A methionine on a helix of the Escherichia coli arsenical resistance repressor ArsD marked this binding site, with a histidine-bearing loop on one side and a glutamate-bearing stretch on the other. The binder was a nanobody, numbered here sequentially along its chain. All structures and binding outcomes below were predicted by computer, and none was measured.

Target: MKMLTVFDPAMCCSTGVCGSDVDQVLVNFSADVQWLKGRGVQIERYNLAHEPMSFVENEKAKAFLEASGAEGLPLLLLDGETVMAGRYPKRAELARWFGIPLEKVGLASTSCCGGKTSCC

Starting nanobody: QVQLVESGGGMVQPGGSLRLSCAASGFPVLNFLMSWVRRAPGKGPEWVSTILPRSGSTNYADSVKGRFTISRDNAKNTLYLQMNSLKPEDTALYYCAAVGQKHGGFHWGQGTQVTVSS

At the outset, the nanobody's framework residues V37, P45 and W108 gathered around that methionine, target M53. Binder L33, W47, T50 and N59 covered the target's L48 to H50 loop. CDR3 made backbone hydrogen bonds along target L65 to E71 and rested F106 against target P52, V56 and L65. Each mutant was built on and compared with the best design so far, called the template.

S35V+Q101M presumably made the nanobody a far better binder than the starting template. In CDR1, position 35 only grazed target P52, as serine or as valine. In CDR3, M101 gave up the backbone hydrogen bonds Q101 had made to target A70 and E71. Among other shifts, binder H103 gained a backbone bond to target E66, while G105 lost its bond to L65. These exchanges did not explain so large a gain. The mutant became the template.

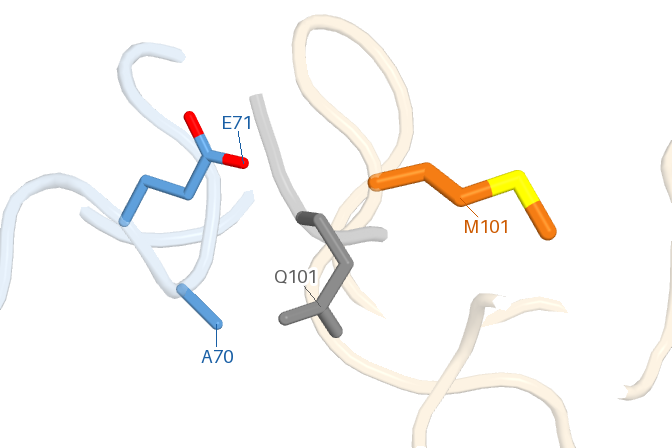
Q101M near target A70 and E71, with the old side chain gray, the new one orange and target residues blue. These views use one predicted model apiece and draw its polar contacts as dashes; a bond that most other predictions lack is treated as absent in the text.

With N59L+H103G introduced, predicted affinity held steady. In CDR2, leucine could not keep the asparagine's hydrogen bond to target H50, but it lay against both A49 and H50, perhaps a fair exchange. Position 103 bonded to target E66 through its backbone, which glycine could still do. Neither mutation was kept.

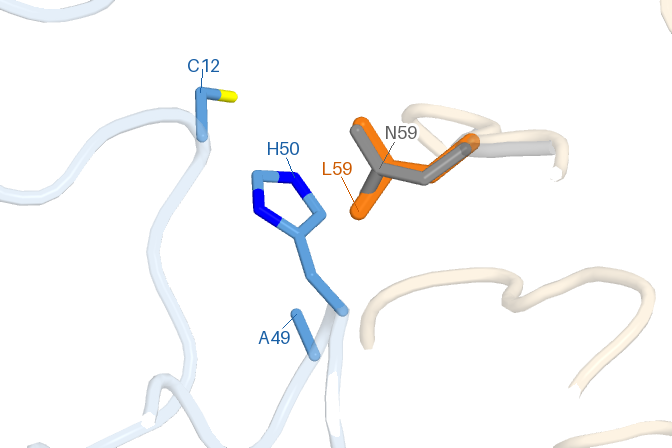
N59L beside target C12, A49 and H50.

The binding outlook for L33W was likely negative, by a wide margin. The CDR1 leucine had nestled against target A10 and L48, whereas the tryptophan mutant could not be placed reliably. The bulky indole may have overfilled a space suited to leucine, and L33 stayed.

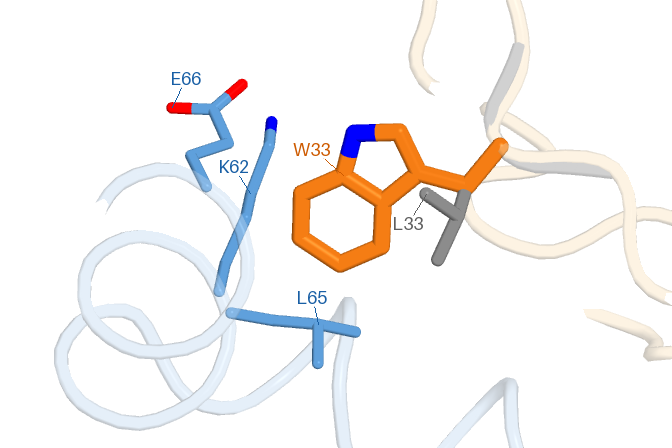
L33W with target K62, L65 and E66, the old binder overlaid on the new pose.

What P53A+G100P did to modelled binding was reduce it. Binder position 53, in CDR2, had no lasting target contact either way, and proline at CDR3 position 100 preserved the backbone bond to target A70. Elsewhere, binder L33, V99 and K102 let go of target A10, L48 and S68, while W47 engaged A49 and L52 met A10. Removing one proline and adding another may have reshaped the loops. The template was retained.

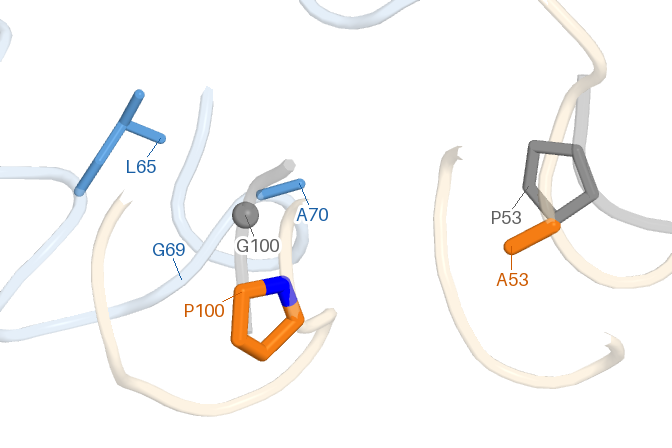
G100P and P53A, shown with target L65, G69 and A70.

In terms of binding, G100P+K102R presumably left the nanobody on par with the template. The bond from position 100 to target A70 again survived. Where K102 had leaned on target S68, arginine formed a salt bridge with E71 and a backbone bond with G69. Binder M101 gained backbone bonds to A70 and E71, but H103 lost its bond to E66, and L33 and V99 lost packing. Gains and losses may have cancelled, and the pair was set aside.

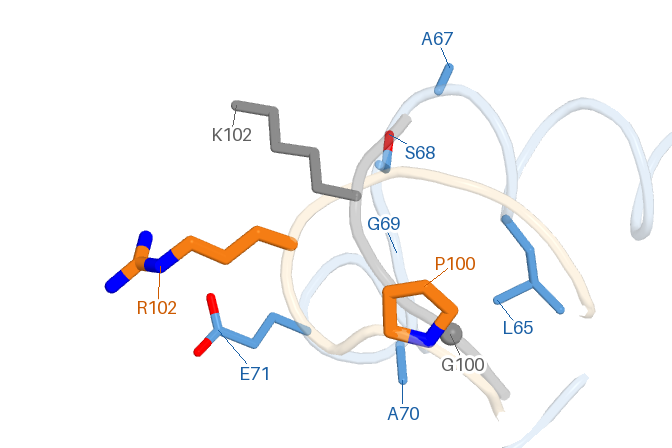
K102R and G100P alongside target L65 and A67 through E71.

On introducing N59F, computed affinity stayed about level. The ring traded the hydrogen bond to target H50 for packing across C12, A49 and H50, and binder L33 left A10. As with leucine, nonpolar contact seemed able to replace the polar bond without bettering it. N59 remained.

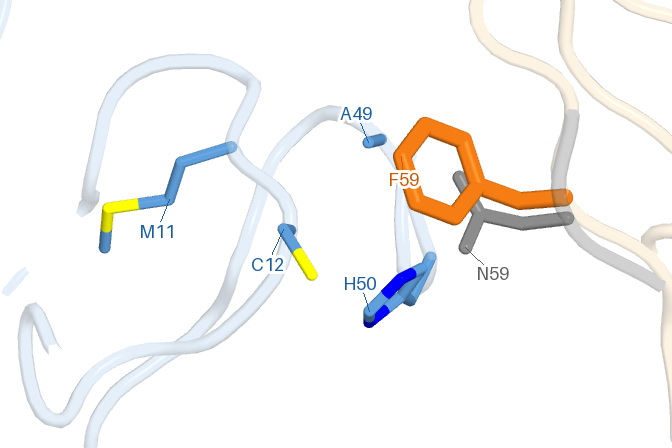
N59F among target M11, C12, A49 and H50.

For F32Y+G56D, the predicted binding outlook was slightly positive. Neither position, in CDR1 and CDR2 respectively, touched the target consistently before or after, so any effect was probably indirect. Binder M101 gained backbone bonds to target A70 and E71 and settled against A70, while L33, V99 and K102 drew away from A10, L48 and S68. Both mutations entered the template, their separate contributions unknown.

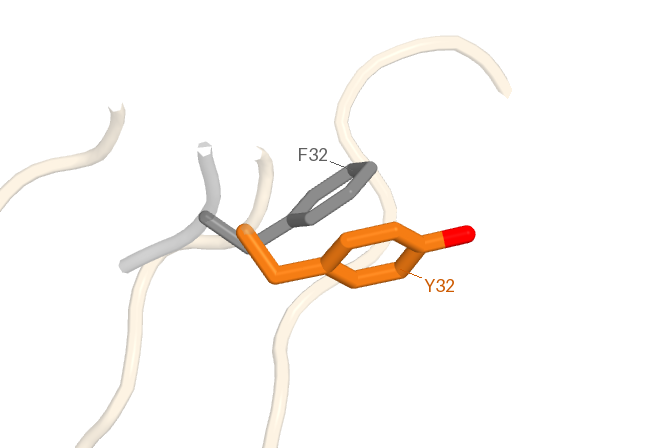
F32Y, with no target residue near enough to be drawn.

Relative to this template, M101F+F106Y sharply reduced predicted binding. M101 had lain along target A70 and E71, and F106 had occupied the hydrophobic patch of P52, F55, V56 and L65. The mutant had no trustworthy pose. Burying a tyrosine hydroxyl in that patch could be costly, but so could a rigid ring at 101, and the two were not tested apart. Both were dropped.

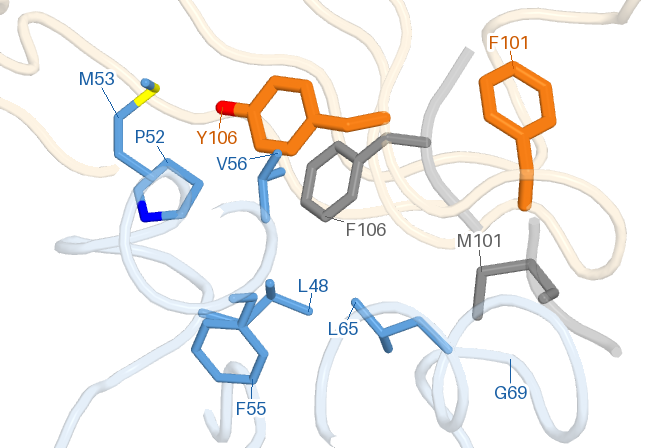
F106Y and M101F, with target residues including P52, F55, V56, L65 and G69.

P28T+M101L was expected to make a binder about as good as the template. Position 28 in CDR1 stayed out of regular contact. Leucine at 101 kept the backbone bonds to target A70 and E71 and still rested on E71, suggesting that these bonds did not require methionine. Binder S57 gained a hydrogen bond to the backbone of target V17, with no evident benefit. The template stood.

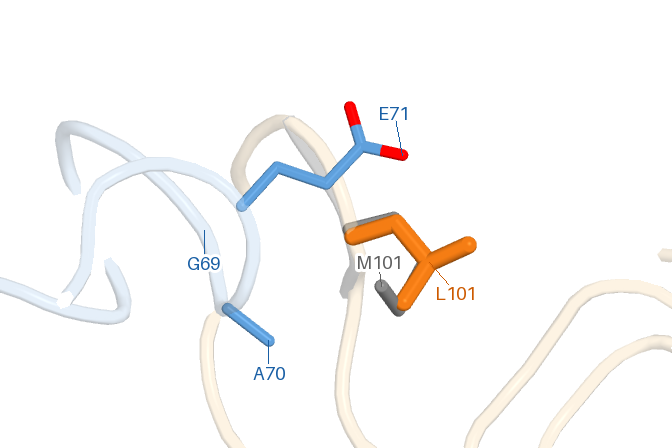
M101L next to target G69, A70 and E71.

With L30I+H103G in place, modelled affinity hardly moved. Neither leucine nor isoleucine at CDR1 position 30 held onto the target, and position 103 only skimmed target L65 to G69, with or without its side chain. Little was apparently at stake at either position. Binder L33, W47 and V99 picked up contacts without a net gain, and the mutations were not carried forward.

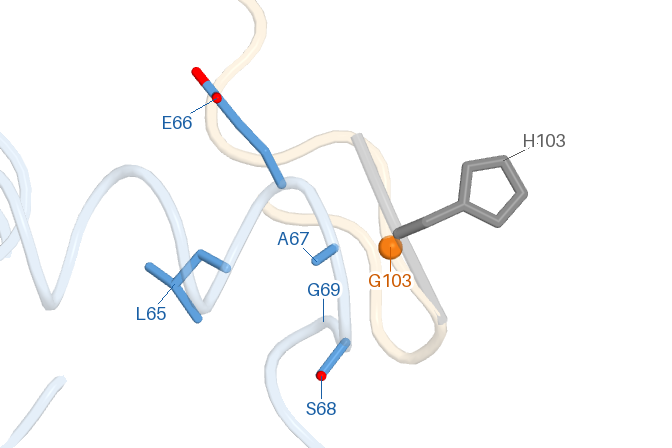
H103G by the target stretch from L65 to G69.

N59L+G105R had a likely negative outlook for predicted binding. L59 lost target H50 and touched only A49. In CDR3, arginine lay against target E66 but forfeited the glycine's backbone bond to L65. Neighbouring F106 came away from target F55 and L65, and binder K102 lost the salt bridge to E71 that it made in this template. Since N59L had been tolerated in an earlier pair, G105R was the likelier cause, perhaps by displacing the loop. The mutant was discarded.

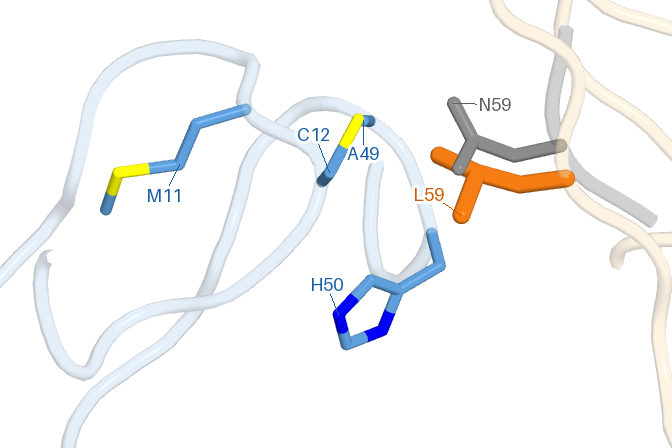
N59L facing target M11, C12, A49 and H50.

What M101Q did to computed binding was improve it slightly. Restoring the original glutamine kept the backbone bonds to target A70 and E71 and the packing on E71, losing only the packing on A70. A polar amide may suit the glutamate's surroundings better than methionine does. This became the template. It also suggested that S35V had driven the first gain, although that mutation was never tested alone.

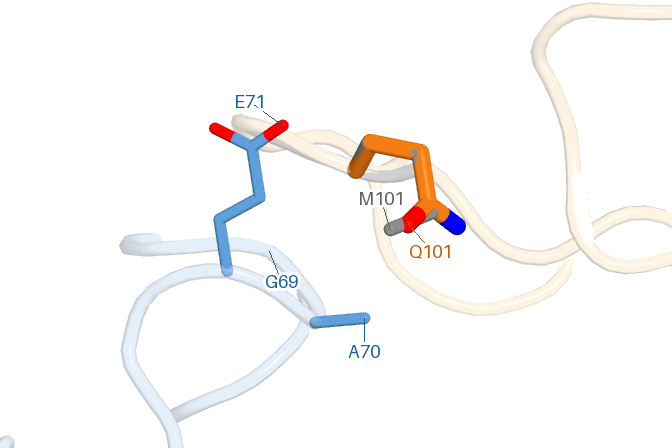
M101Q against target G69, A70 and E71.

G100P+H103G presumably made the binder far inferior to the template. Proline kept the bond to target A70 and added contact with L65, while position 103 remained peripheral. However, target E71 lost both the packing of Q101 and the salt bridge from K102, and binder V37 left M53, although V35 and V99 gained contacts. Stiffening CDR3 at one point and loosening it at another may have shifted its fit. Neither mutation was adopted.

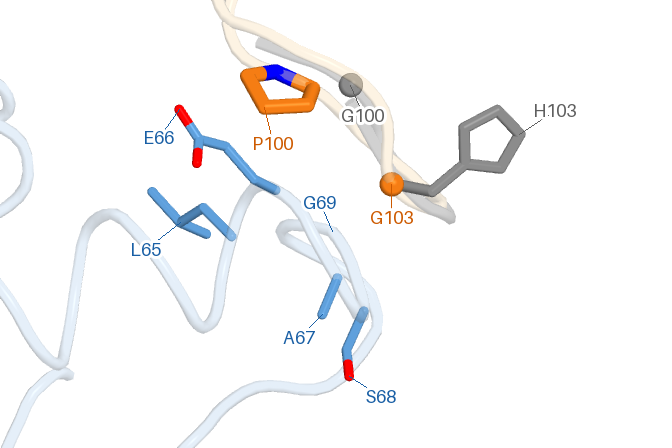
H103G and G100P with target L65 through G69.

Once L52N+H103G was introduced, predicted affinity fell slightly. Binder position 52 in CDR2 only brushed target A10 and A49 as either residue, and 103 stayed at the fringe of L65 to G69. Binder L33 gained contact with A10. The contacts offered no explanation for the dip, and the template was unchanged.

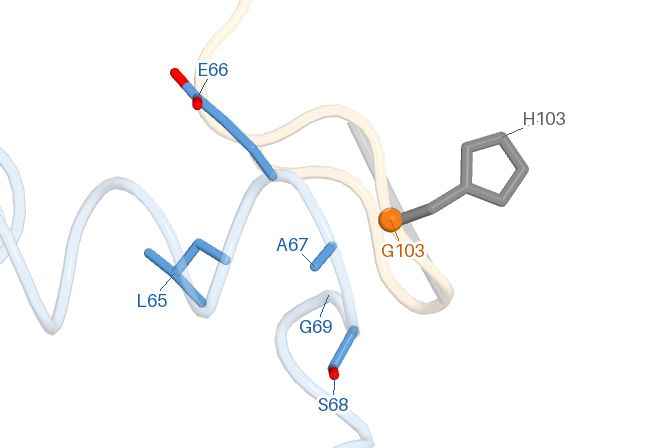
H103G near target L65, E66, A67, S68 and G69.

The computed binding outlook for G100Q+Q101N was strongly negative. In the template, these residues had bonded to the backbone of target A70 and E71, but no dependable pose emerged for the mutant. A side chain at 100 may have crowded the loop, or the shorter amide at 101 may have fitted poorly. The pair was rejected.

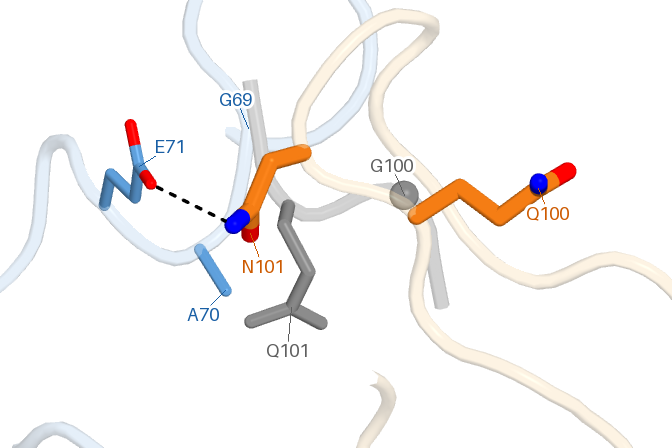
Q101N and G100Q beside target G69, A70 and E71.

The best design overall was F32Y+S35V+G56D, with Q101 restored. It was predicted to bind far better than the starting nanobody, and its interface was modelled with moderate confidence.

Final nanobody: QVQLVESGGGMVQPGGSLRLSCAASGFPVLNYLMVWVRRAPGKGPEWVSTILPRSDSTNYADSVKGRFTISRDNAKNTLYLQMNSLKPEDTALYYCAAVGQKHGGFHWGQGTQVTVSS

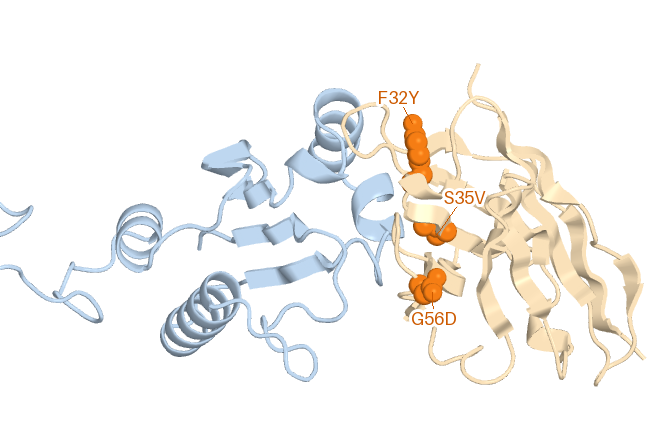
The whole final complex, with the target pale blue, the binder pale orange and side chains that differ from the start as orange spheres.

The predictions favored a binder with hydrophobic V37, P45 and W108 around target M53, and phenylalanine at 106 on the patch of P52, F55, V56 and L65. At the target's L48 to H50 loop, they favored a leucine-sized residue at 33, accompanied by aromatic W47 and hydrogen-bonding T50, while position 59 accepted asparagine or a nonpolar substitute. CDR3 fared best pairing its backbone with target L65, E66, A70 and E71, with glycines at 100, 104 and 105, a flexible side chain such as glutamine at 101, and a positive charge at 102 facing E71. Valine at 35 and the Y32 and D56 pair came with gains despite little or no direct contact. The predictions argued against tryptophan at 33 and, on evidence from paired mutations only, against replacing G100, putting arginine at 105, or combining phenylalanine at 101 with tyrosine at 106.